User: The target is a bacterial patatin-like phospholipase family protein.

Target sequence: MHDNILDVRKTSSRDSTPKKPIRILSIDGGGIRGLIPAMVLADIEKRTGKKIYELFDLIAGTSTGGLMALALCIPDGNGGVKHLAKDLIKFYEEDGKRVFSRSVWRKIRAVGNLADGKYSAIPMEESLKSYFGDLRLSQALTDVMISAYEMERRLPLFFKRNVARQNAQFDFHMWQVVRATTAAPTYFEPARLQIDGPGDYYALIDGAVFAFNPALCAFFEARQRFPDNDEFLVVSLGTGETTGRLAYDEAQRWGALRWAQHVFGVMCDGGSDMVDHQLSSLLPTTEYGRRQYYRFQARLETGNFDMDNASHANIRDLKLLAEHMIHNNRHAIRSLCEQLVEYAPESETAQSAKVLDAHHVL

Starting minibinder: MKKRGDKKSLIEEFEEYMDNKELRELLKKNLEYPFKKGYELVYEEFENGKISEEDFKEVIEWLRELEEIYMEPF

A model of the two together, with the target as the first chain:
């Protein structure tokens, strides 16, 4: 009776088929440690043979995770994507200094009245403009959700592709979005984004305090946007959680700013752990055995894994840590990849479907 | 007046999240817990003699300012 005879939904076989879950990727903040999730995503690309933007319906990110979310969604102009996750590994190895370097911090501190203890944002902005060009948020290949906080109005904010497509006023350049989401309160000044009207602007800082791990917000966004869907697949990628240990040689001569940076990192780890706890409770395995939630996170037990440590030694150690974490989670990653491929059968025929997308040719 | 200009879509986005009581309560915990951890760390390191009294006061003031800013909508 509920399949109305007047409704196209009368194809009852479609009513009885399992629904495709809403697939969500969430990438934590963490500066240079974005290398860790980049390596996980490269492993997923290798196992599935598919691009990240093809595997997820929504990609959320905070700070470095916001950079990755957008970078993985850059169109190449030929119907594909410009960057694979393995290309982002190279970005962190080779360009990380310009974006996340500790040495920039030390240079600023040494310069007289300019030594307020914050990094200059100009080198980061130049790198972001070079990397993202003139691309706008609306041009991302799949939906994205990038966290920030508007500090004058004291409001959480999310940059979303769907909003940018509906309202040109919010169709910021991708580089502007990344600048805003990476404006950590102890590292950079707020990002100022002009909007329509004289004197109108947003004063944006990093969303890390409320959404260092944006997975909770992304889940609720998807639940609201897709109210008819009761199944989800949430993949939450961490950038490493610190042990809280303080290397004595690194802490010698710390001033208040450096202590604030350390405290901020510990706060972010705590918030990320809270989100993991919440989602583990909210997203149990379904009644028919489908896992809905995956969290991949590494432990940073030794060395200097600060968000602004782009030294070759730290990058090498981060890669080894990521390889170890991927190996230890290889069965979960395999299961995840099987689910992702199952839910994207059209993707393995996507190139064929593009050639045959003229269904009209078939 | 212009400072508060036409920021209605930002306010509408925020109100959308705050209208969901379940989400609002979870986000409030996600803000409270990090600040608790932050204060605990600073007090512990000060008690262990790793932070000077002058730096301790500055970091605590910074934490209080951050907490006030981020907790206001909740």
């Amino acid at each position: 009776m509920h399949d109305n005879i007047l409704d196209v939904r009368k194809t009852s076989s479609r009513d009885s088929t399992p629904k495709k879950p809403i697939r969500i990727l969430s990438i934590d903040g963490g500066g240079i440690r974005g290398l860790i999730p980049a390596m996980v995503l490269a492993d997923i690309e290798k196992r599935t043979g598919k691009k990240i933007y093809e595997l997820f319906d929504l990609i959320a990110g905070t700070s470095t995770g916001g950079l990755m979310a957008l970078a993985l969604c850059i169109p190449d102009g030929n119907g594909g994507v410009k960057h694979l996750a393995k290309d982002l590994i190279k970005f962190y190895e080779e360009d990380g200094k310009r974006v996340f370097s500790r040495s920039v911090w030390r240079k600023i501190r040494a310069v007289g009245n300019l030594a307020d203890g914050k990094y200059s944002a100009i080198p980061m902005e130049e790198s972001l403009k070079s990397y993202f060009g003139d691309l706008r948020l609306s041009q991302a290949l799949t939906d994205v959700m990038i966290s920030a906080y508007e500090m004058e109005r004291r409001l959480p904010l999310f940059f979303k592709r769907n909003v940018a497509r509906q309202n040109a006023q919010f169709d910021f350049h991708m580089w502007q979005v990344v600048r805003a989401t990476t404006a950590a309160p102890t590292y950079f000044e707020p990002a100022r984004l002009q909007i329509d009207g004289p004197g109108d602007y947003y004063a944006l800082i990093d969303g890390a305090v409320f959404a260092f791990n944006p997975a909770l917000c992304a889940f609720f966004e998807a639940r609201q946007r897709f109210p008819d869907n009761d199944e989800f697949l949430v993949v939450s990628l961490g950038t490493g959680e610190t042990t809280g240990r303080l290397a004595y040689d690194e802490a010698q001569r710390w001033g208040a700013l450096r202590w604030a940076q350390h405290v901020f990192g510990v706060m972010c780890d705590g918030g990320s752990d809270m989100v993991d706890h919440q989602l583990s409770s909210l997203l149990p395995t379904t009644e028919y055995g489908r896992r809905q939630y995956y969290r991949f996170q590494a432990r940073l037990e030794t060395g200097n894994f600060d968000m602004d440590n782009a030294s070759h030694a730290n990058i090498r150690d981060l890669k080894l840590l990521a390889e170890h974490m991927i190996h230890n989670n290889r069965h979960a990653i395999r299961s995840l990849c099987e689910q992702l491929v199952e839910y994207a059968p059209e993707s393995e025929t996507a190139q064929s479907a593009k050639v045959l997308d003229a269904h009209h040719v078939l | 007046m212009k400072k508060r200009g036409d920021k209605k879509s930002l306010i509408e986005e925020f109100e959308e999240y705050m209208d969901n009581k379940e989400l609002r309560e979870l986000l409030k915990k996600n803000l409270e817990y990090p600040f608790k951890k932050g204060y605990e760390l600073v007090y512990e390191e000060f008690e262990n003699g790793k932070i000077s009294e002058e730096d301790f006061k500055e970091v605590i003031e910074w934490l209080r300012e951050l907490e006030e800013i981020y907790m206001e909508p909740f």

All structures and binding effects here are predictions from evaluating modelled interfaces, not measurements.

What happens in the first trial, with binder mutations p.Leu10Pro and p.Leu23Phe?

Model: Predicted affinity increases, making this the current lead. In helix 1, Pro10 keeps target Leu157 and exchanges Tyr202 for Phe170. In helix 2, Phe23 keeps target Phe220 and shifts from Leu216 to Cys217. An aromatic ring may suit that hydrophobic patch, but neither mutation is tested alone. Both carry forward.

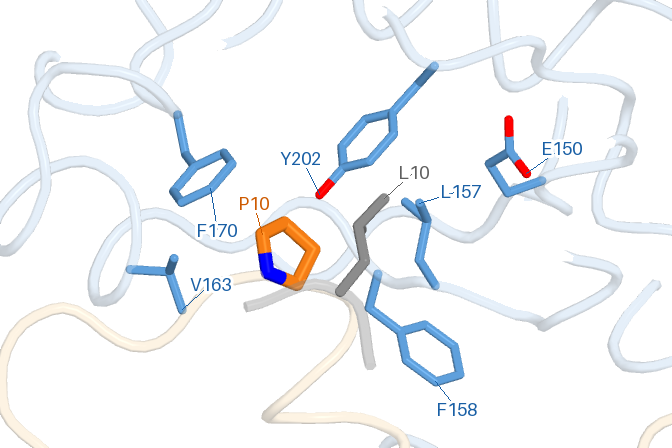
Binder p.Leu10Pro, old side chain gray and new orange, with target Leu157, Phe170 and Tyr202 in blue. These views use one predicted model apiece and draw its polar contacts as dashes; the description keeps to bonds found in a majority of the models.

User: What about p.Asn30Trp, p.Glu45Val and p.Tyr70Phe?

Model: This variant scores below the current lead. Binder Asn30's hydrogen bond to target Gln278 gives way to tryptophan packing against Leu216 and Cys217. Binder Phe70 lacks the hydroxyl that bonds to target Asp206's backbone, while Val45 still meets target Trp259. Added bulk together with lost polar contacts may be responsible.

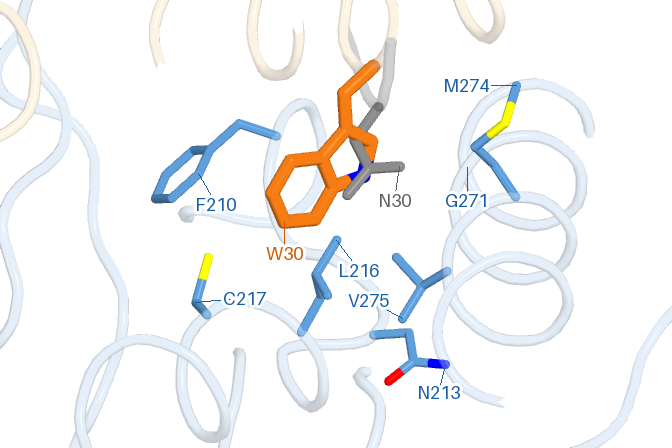
Binder p.Asn30Trp with target Leu216, Cys217 and Met274.

User: And p.Tyr17Met with p.Gly38Ala?

Model: Predicted binding is essentially unchanged, so neither is kept. Methionine at binder position 17 loses tyrosine's hydrogen bonds to target Lys160 and Glu221 but reaches Cys217 and Phe220. Ala38 adds a methyl against target Met267. The new packing may offset the lost bonds.

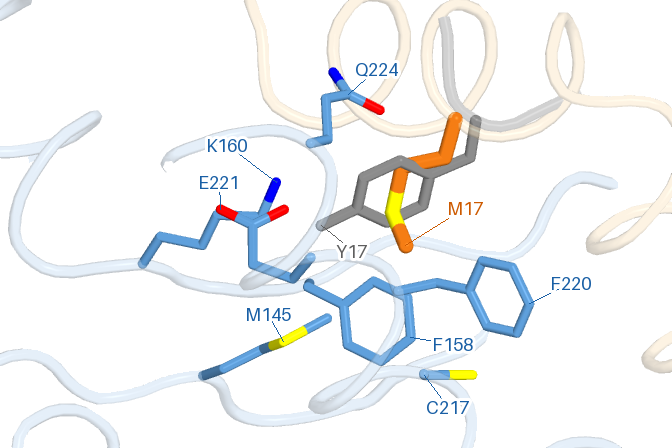
Binder p.Tyr17Met with target Lys160, Phe220 and Glu221.

User: How do p.Phe14Arg, p.Glu22Ile and p.Leu26Gln fare?

Model: Predicted affinity decreases. Binder position 14 loses target Leu155 and Phe158, position 22 loses its salt bridge to target Arg223, and position 26 loses target Leu216 and Gln278. Arginine and glutamine probably suit these largely nonpolar patches poorly, though the missing salt bridge could also matter.

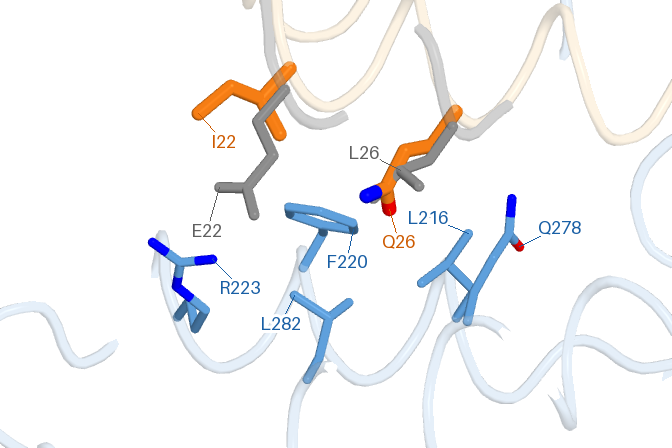
Binder p.Leu26Gln and p.Glu22Ile with target Leu216, Phe220, Arg223 and Gln278.

User: What comes of p.Gly38Ala, p.Trp62Phe and p.Tyr70Val?

Model: They score about level with the current lead, which stays. In helix 3, Phe62 retains target Thr186 and Ala260, trading Val263 and Phe264 for Leu114 and Pro185. The smaller Val70 holds only target Val209, giving up Tyr149, Ile205 and Asp206. Packing elsewhere, including Ala38 against target Met267, may compensate.

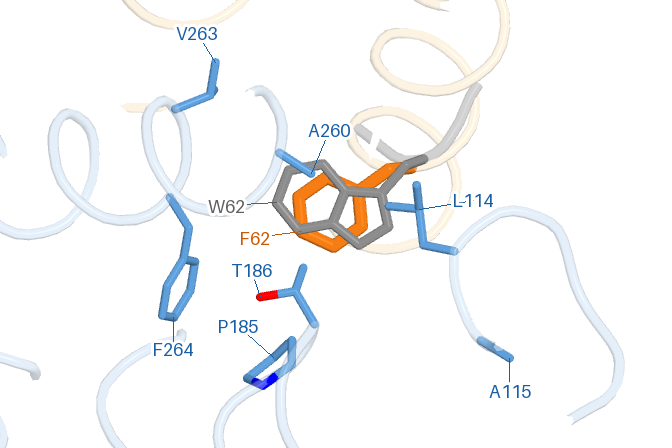
Binder p.Trp62Phe with target Leu114, Pro185, Thr186 and Ala260.

User: What about p.Phe14Met and p.Leu26His?

Model: Predicted affinity holds steady, and neither carries forward. Binder Met14 covers target Leu155, Pro156 and Phe158 as phenylalanine does. Binder His26 preserves leucine's contacts and adds a hydrogen bond to target Gln278. Compared with arginine and glutamine earlier, this suggests these positions accept replacements that maintain the packing.

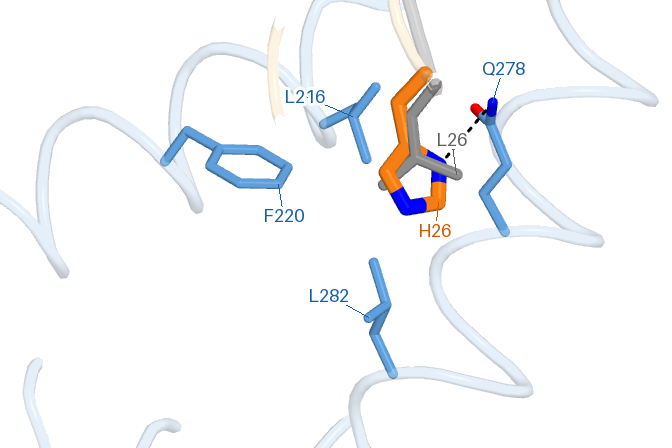
Binder p.Leu26His with target Leu216, Phe220 and Gln278.

User: And p.Glu16Arg, p.Phe35Leu and p.Trp62Phe?

Model: Predicted binding is about the same, leaving the current lead in place. Binder position 16 goes from grazing target Gln224 to having no stable partner. Leu35 loses target Val209 and only brushes Met267. Phe62 keeps target Thr186, Ala260 and Phe264, again suggesting that a smaller aromatic ring can serve here.

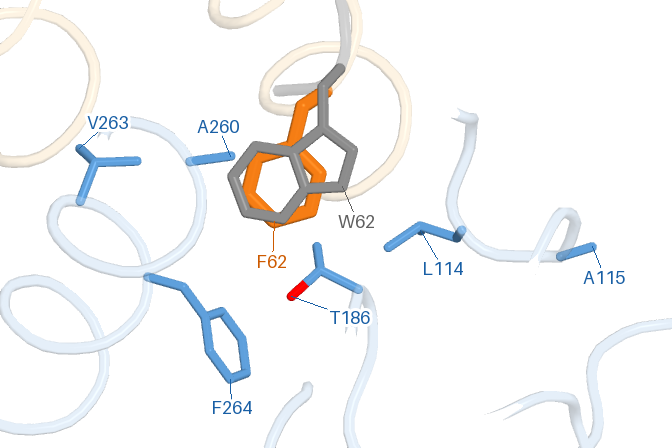
Binder p.Trp62Phe with target Leu114, Thr186, Ala260 and Phe264.

User: How does the trial of p.Glu13Pro, p.Tyr17Leu and p.Tyr70Ile go?

Model: It roughly ties with the current lead and is set aside. Binder Pro13 loses the salt bridge to target Lys160, Leu17 the hydrogen bonds to target Lys160 and Glu221, and Ile70 the bond to target Asp206's backbone. The contacts do not explain why these losses cost so little.

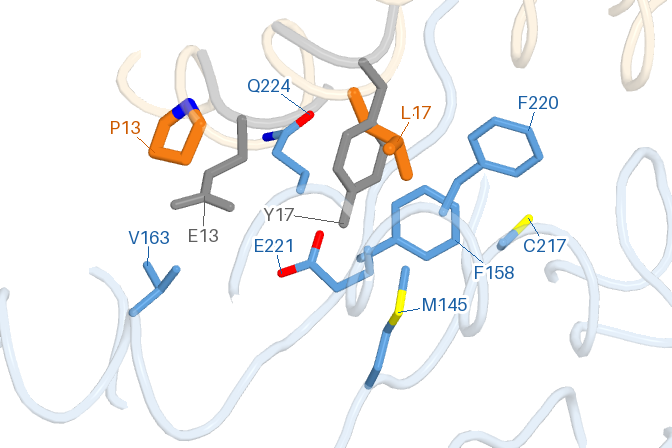
Binder p.Tyr17Leu and p.Glu13Pro with target Phe158, Val163, Phe220 and Glu221.

User: What do p.Ile11Tyr and p.Asn48Leu do?

Model: They leave predicted affinity much as it is, so neither stays. Binder Tyr11 keeps most of isoleucine's partners, trades target Leu157 for Glu150, and hydrogen-bonds to Arg153. Binder position 48 merely skims target Tyr248 with either side chain.

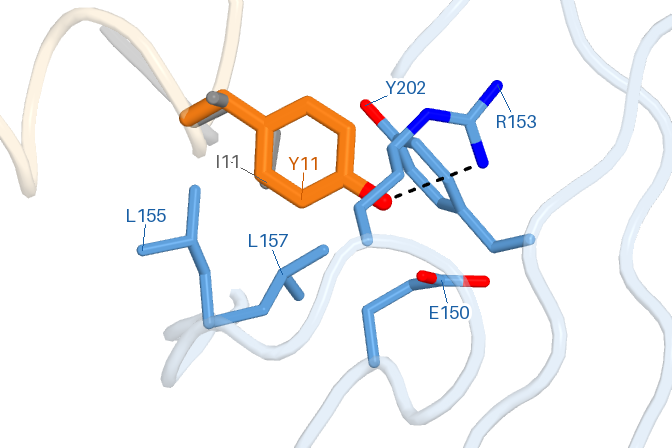
Binder p.Ile11Tyr with target Glu150, Arg153, Leu155 and Tyr202.

User: What about p.Val42Trp, p.Ile51Tyr and p.Trp62Asp?

Model: Predicted binding is reduced. Binder Asp62 loses all of tryptophan's packing against target Thr186, Ala260, Val263 and Phe264. Trp42 moves from target Val263 to Trp259, which binder position 51 still touches. A short, charged side chain facing a mostly hydrophobic surface is the likeliest cause, although it is not isolated.

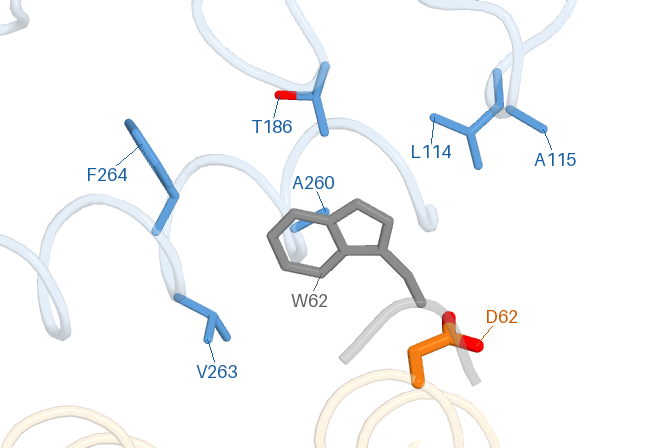
Binder p.Trp62Asp with target Thr186, Ala260, Val263 and Phe264.

User: And p.Asn20Thr, p.Leu41Ile and p.Leu63Pro?

Model: This design scores far below the current lead. It cannot be placed reliably on the target, so its contacts are unknown. Beforehand, loop residue Asn20 grazes target Phe220, Leu41 meets target Val263 and Val266, and Leu63 meets target Val263 and Met267. Proline lacks the backbone hydrogen a helix needs and may disrupt the middle of helix 3, whereas binder positions 10 and 13 lie in a more forgiving first turn. The other mutations may contribute.

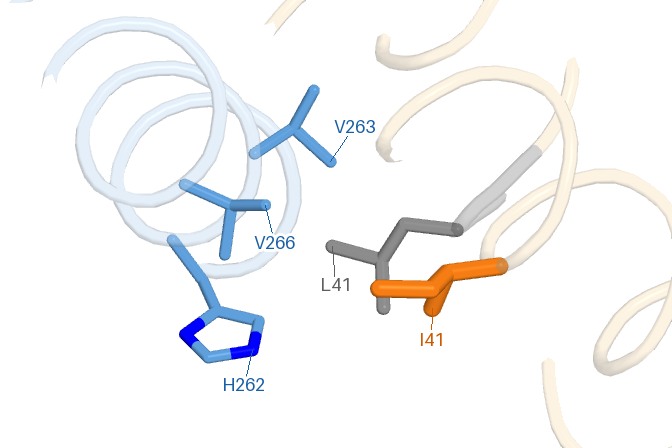
Binder p.Leu41Ile, overlaid on the earlier design's pose, with target His262, Val263 and Val266.

User: How do p.Pro34Gly, p.Leu41Glu and p.Glu72Ala fare?

Model: Predicted binding is improved, and all three join the current lead. Binder Glu41 leaves target Val263, keeps Val266 and gains a hydrogen bond to His262. Gly34 largely withdraws from target Met267 and Gly271, while Ala72 still touches target Arg154 without the salt bridge. The new bond, or removing a proline from helix 2, could explain the gain; this trial cannot separate them.

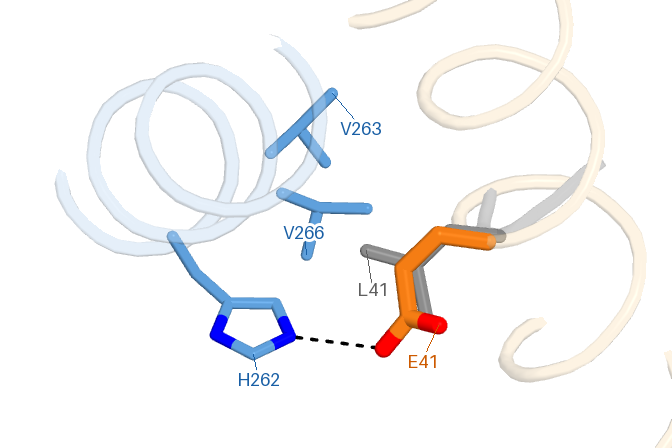
Binder p.Leu41Glu with target His262, Val263 and Val266.

User: What comes of p.Ser9Ala and p.Ile11Glu?

Model: There is no clear change in predicted affinity, and neither is adopted. Binder Ala9 rests on target Phe170 as serine does. Glu11 gains a salt bridge to target Arg153 and a hydrogen bond to Tyr202 but loses Glu150 and Leu157, plausibly an even exchange.

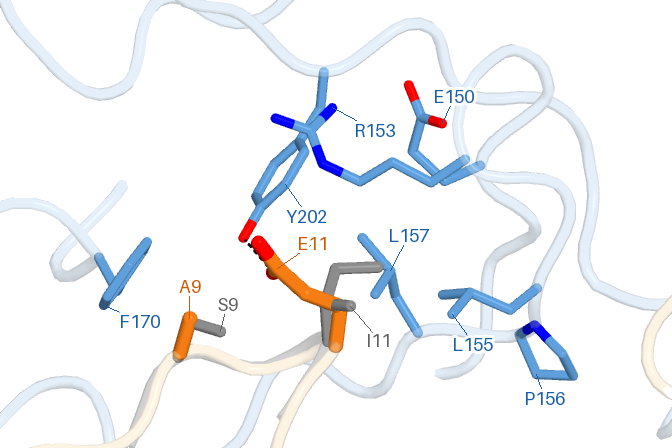
Binder p.Ile11Glu and p.Ser9Ala with target Arg153, Phe170 and Tyr202.

User: And p.Asn30Ser with p.Ile51Leu?

Model: The pair scores on par with the current lead, which stands. Binder Ser30 keeps target Met274 but loses the bond to Gln278, and Leu51 maintains the loop's contact with target Trp259. That hydrogen bond appears dispensable, so its loss alone probably does not explain the trial containing Trp30.

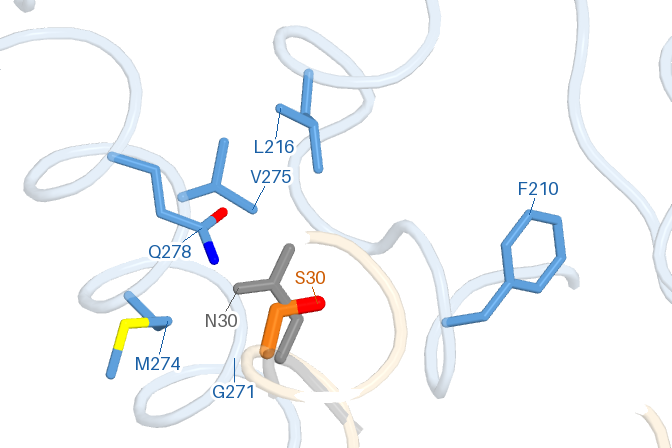
Binder p.Asn30Ser with target Met274 and Gln278.

User: What about p.Ile11Glu, p.Leu31Ile and p.Ile69Met?

Model: Predicted binding is effectively unchanged, so none is retained. Binder Glu11 again pairs with target Arg153 and Tyr202. Ile31 keeps target Phe210 but loses Val209, while the longer Met69 holds target Tyr149 and also reaches Val111, Met151 and Ile205. Extra contacts need not bring a net gain.

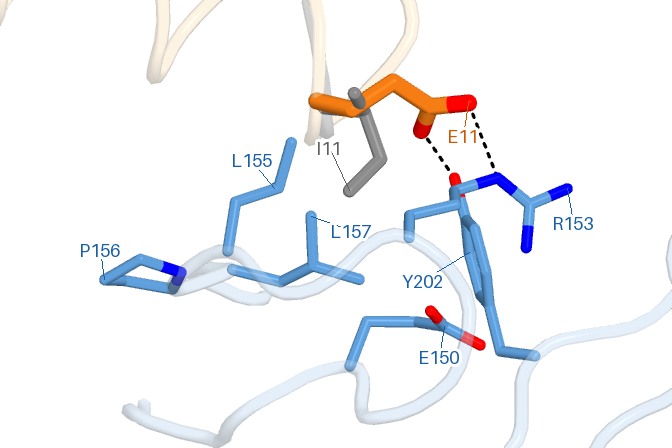
Binder p.Ile11Glu with target Arg153, Leu155 and Tyr202.

User: Which design is best overall, and what does this target want?

Model: The best carries p.Leu10Pro, p.Leu23Phe, p.Pro34Gly, p.Leu41Glu and p.Glu72Ala. It scores above the start, with a confidently predicted interface.

Final sequence: MKKRGDKKSPIEEFEEYMDNKEFRELLKKNLEYGFKKGYEEVYEEFENGKISEEDFKEVIEWLRELEEIYMAPF

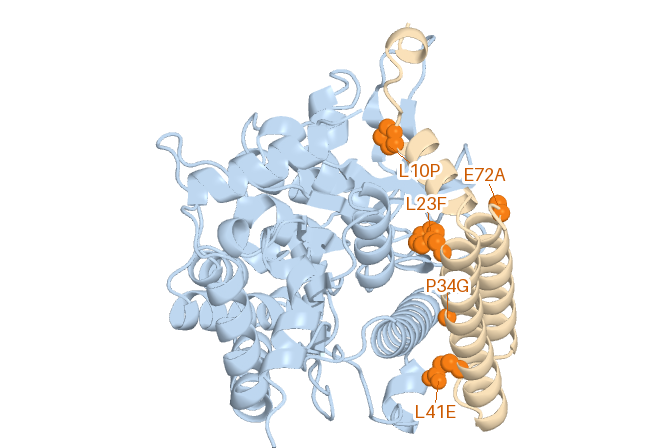
The final complex, target pale blue and binder pale orange, with side chains that differ from the start as orange spheres.

The predictions favor broad hydrophobic packing from all three binder helices: Phe14 or methionine against target Pro156 and Phe158, Phe23 and Leu26 around target Phe220, an aromatic at position 62 against target Thr186 and Ala260, and Leu63 against target Val263 and Met267. Binder Glu41 beside target His262 belongs to a favored combination, while polar bonds from binder positions 13, 17, 30 and 70 appear replaceable, and new ones at 11 bring no evident benefit.

Judging from grouped mutations, the predictions favor avoiding arginine at binder position 14, lost packing at 26, great bulk at 30, aspartate at 62 and, especially, proline in the middle of helix 3.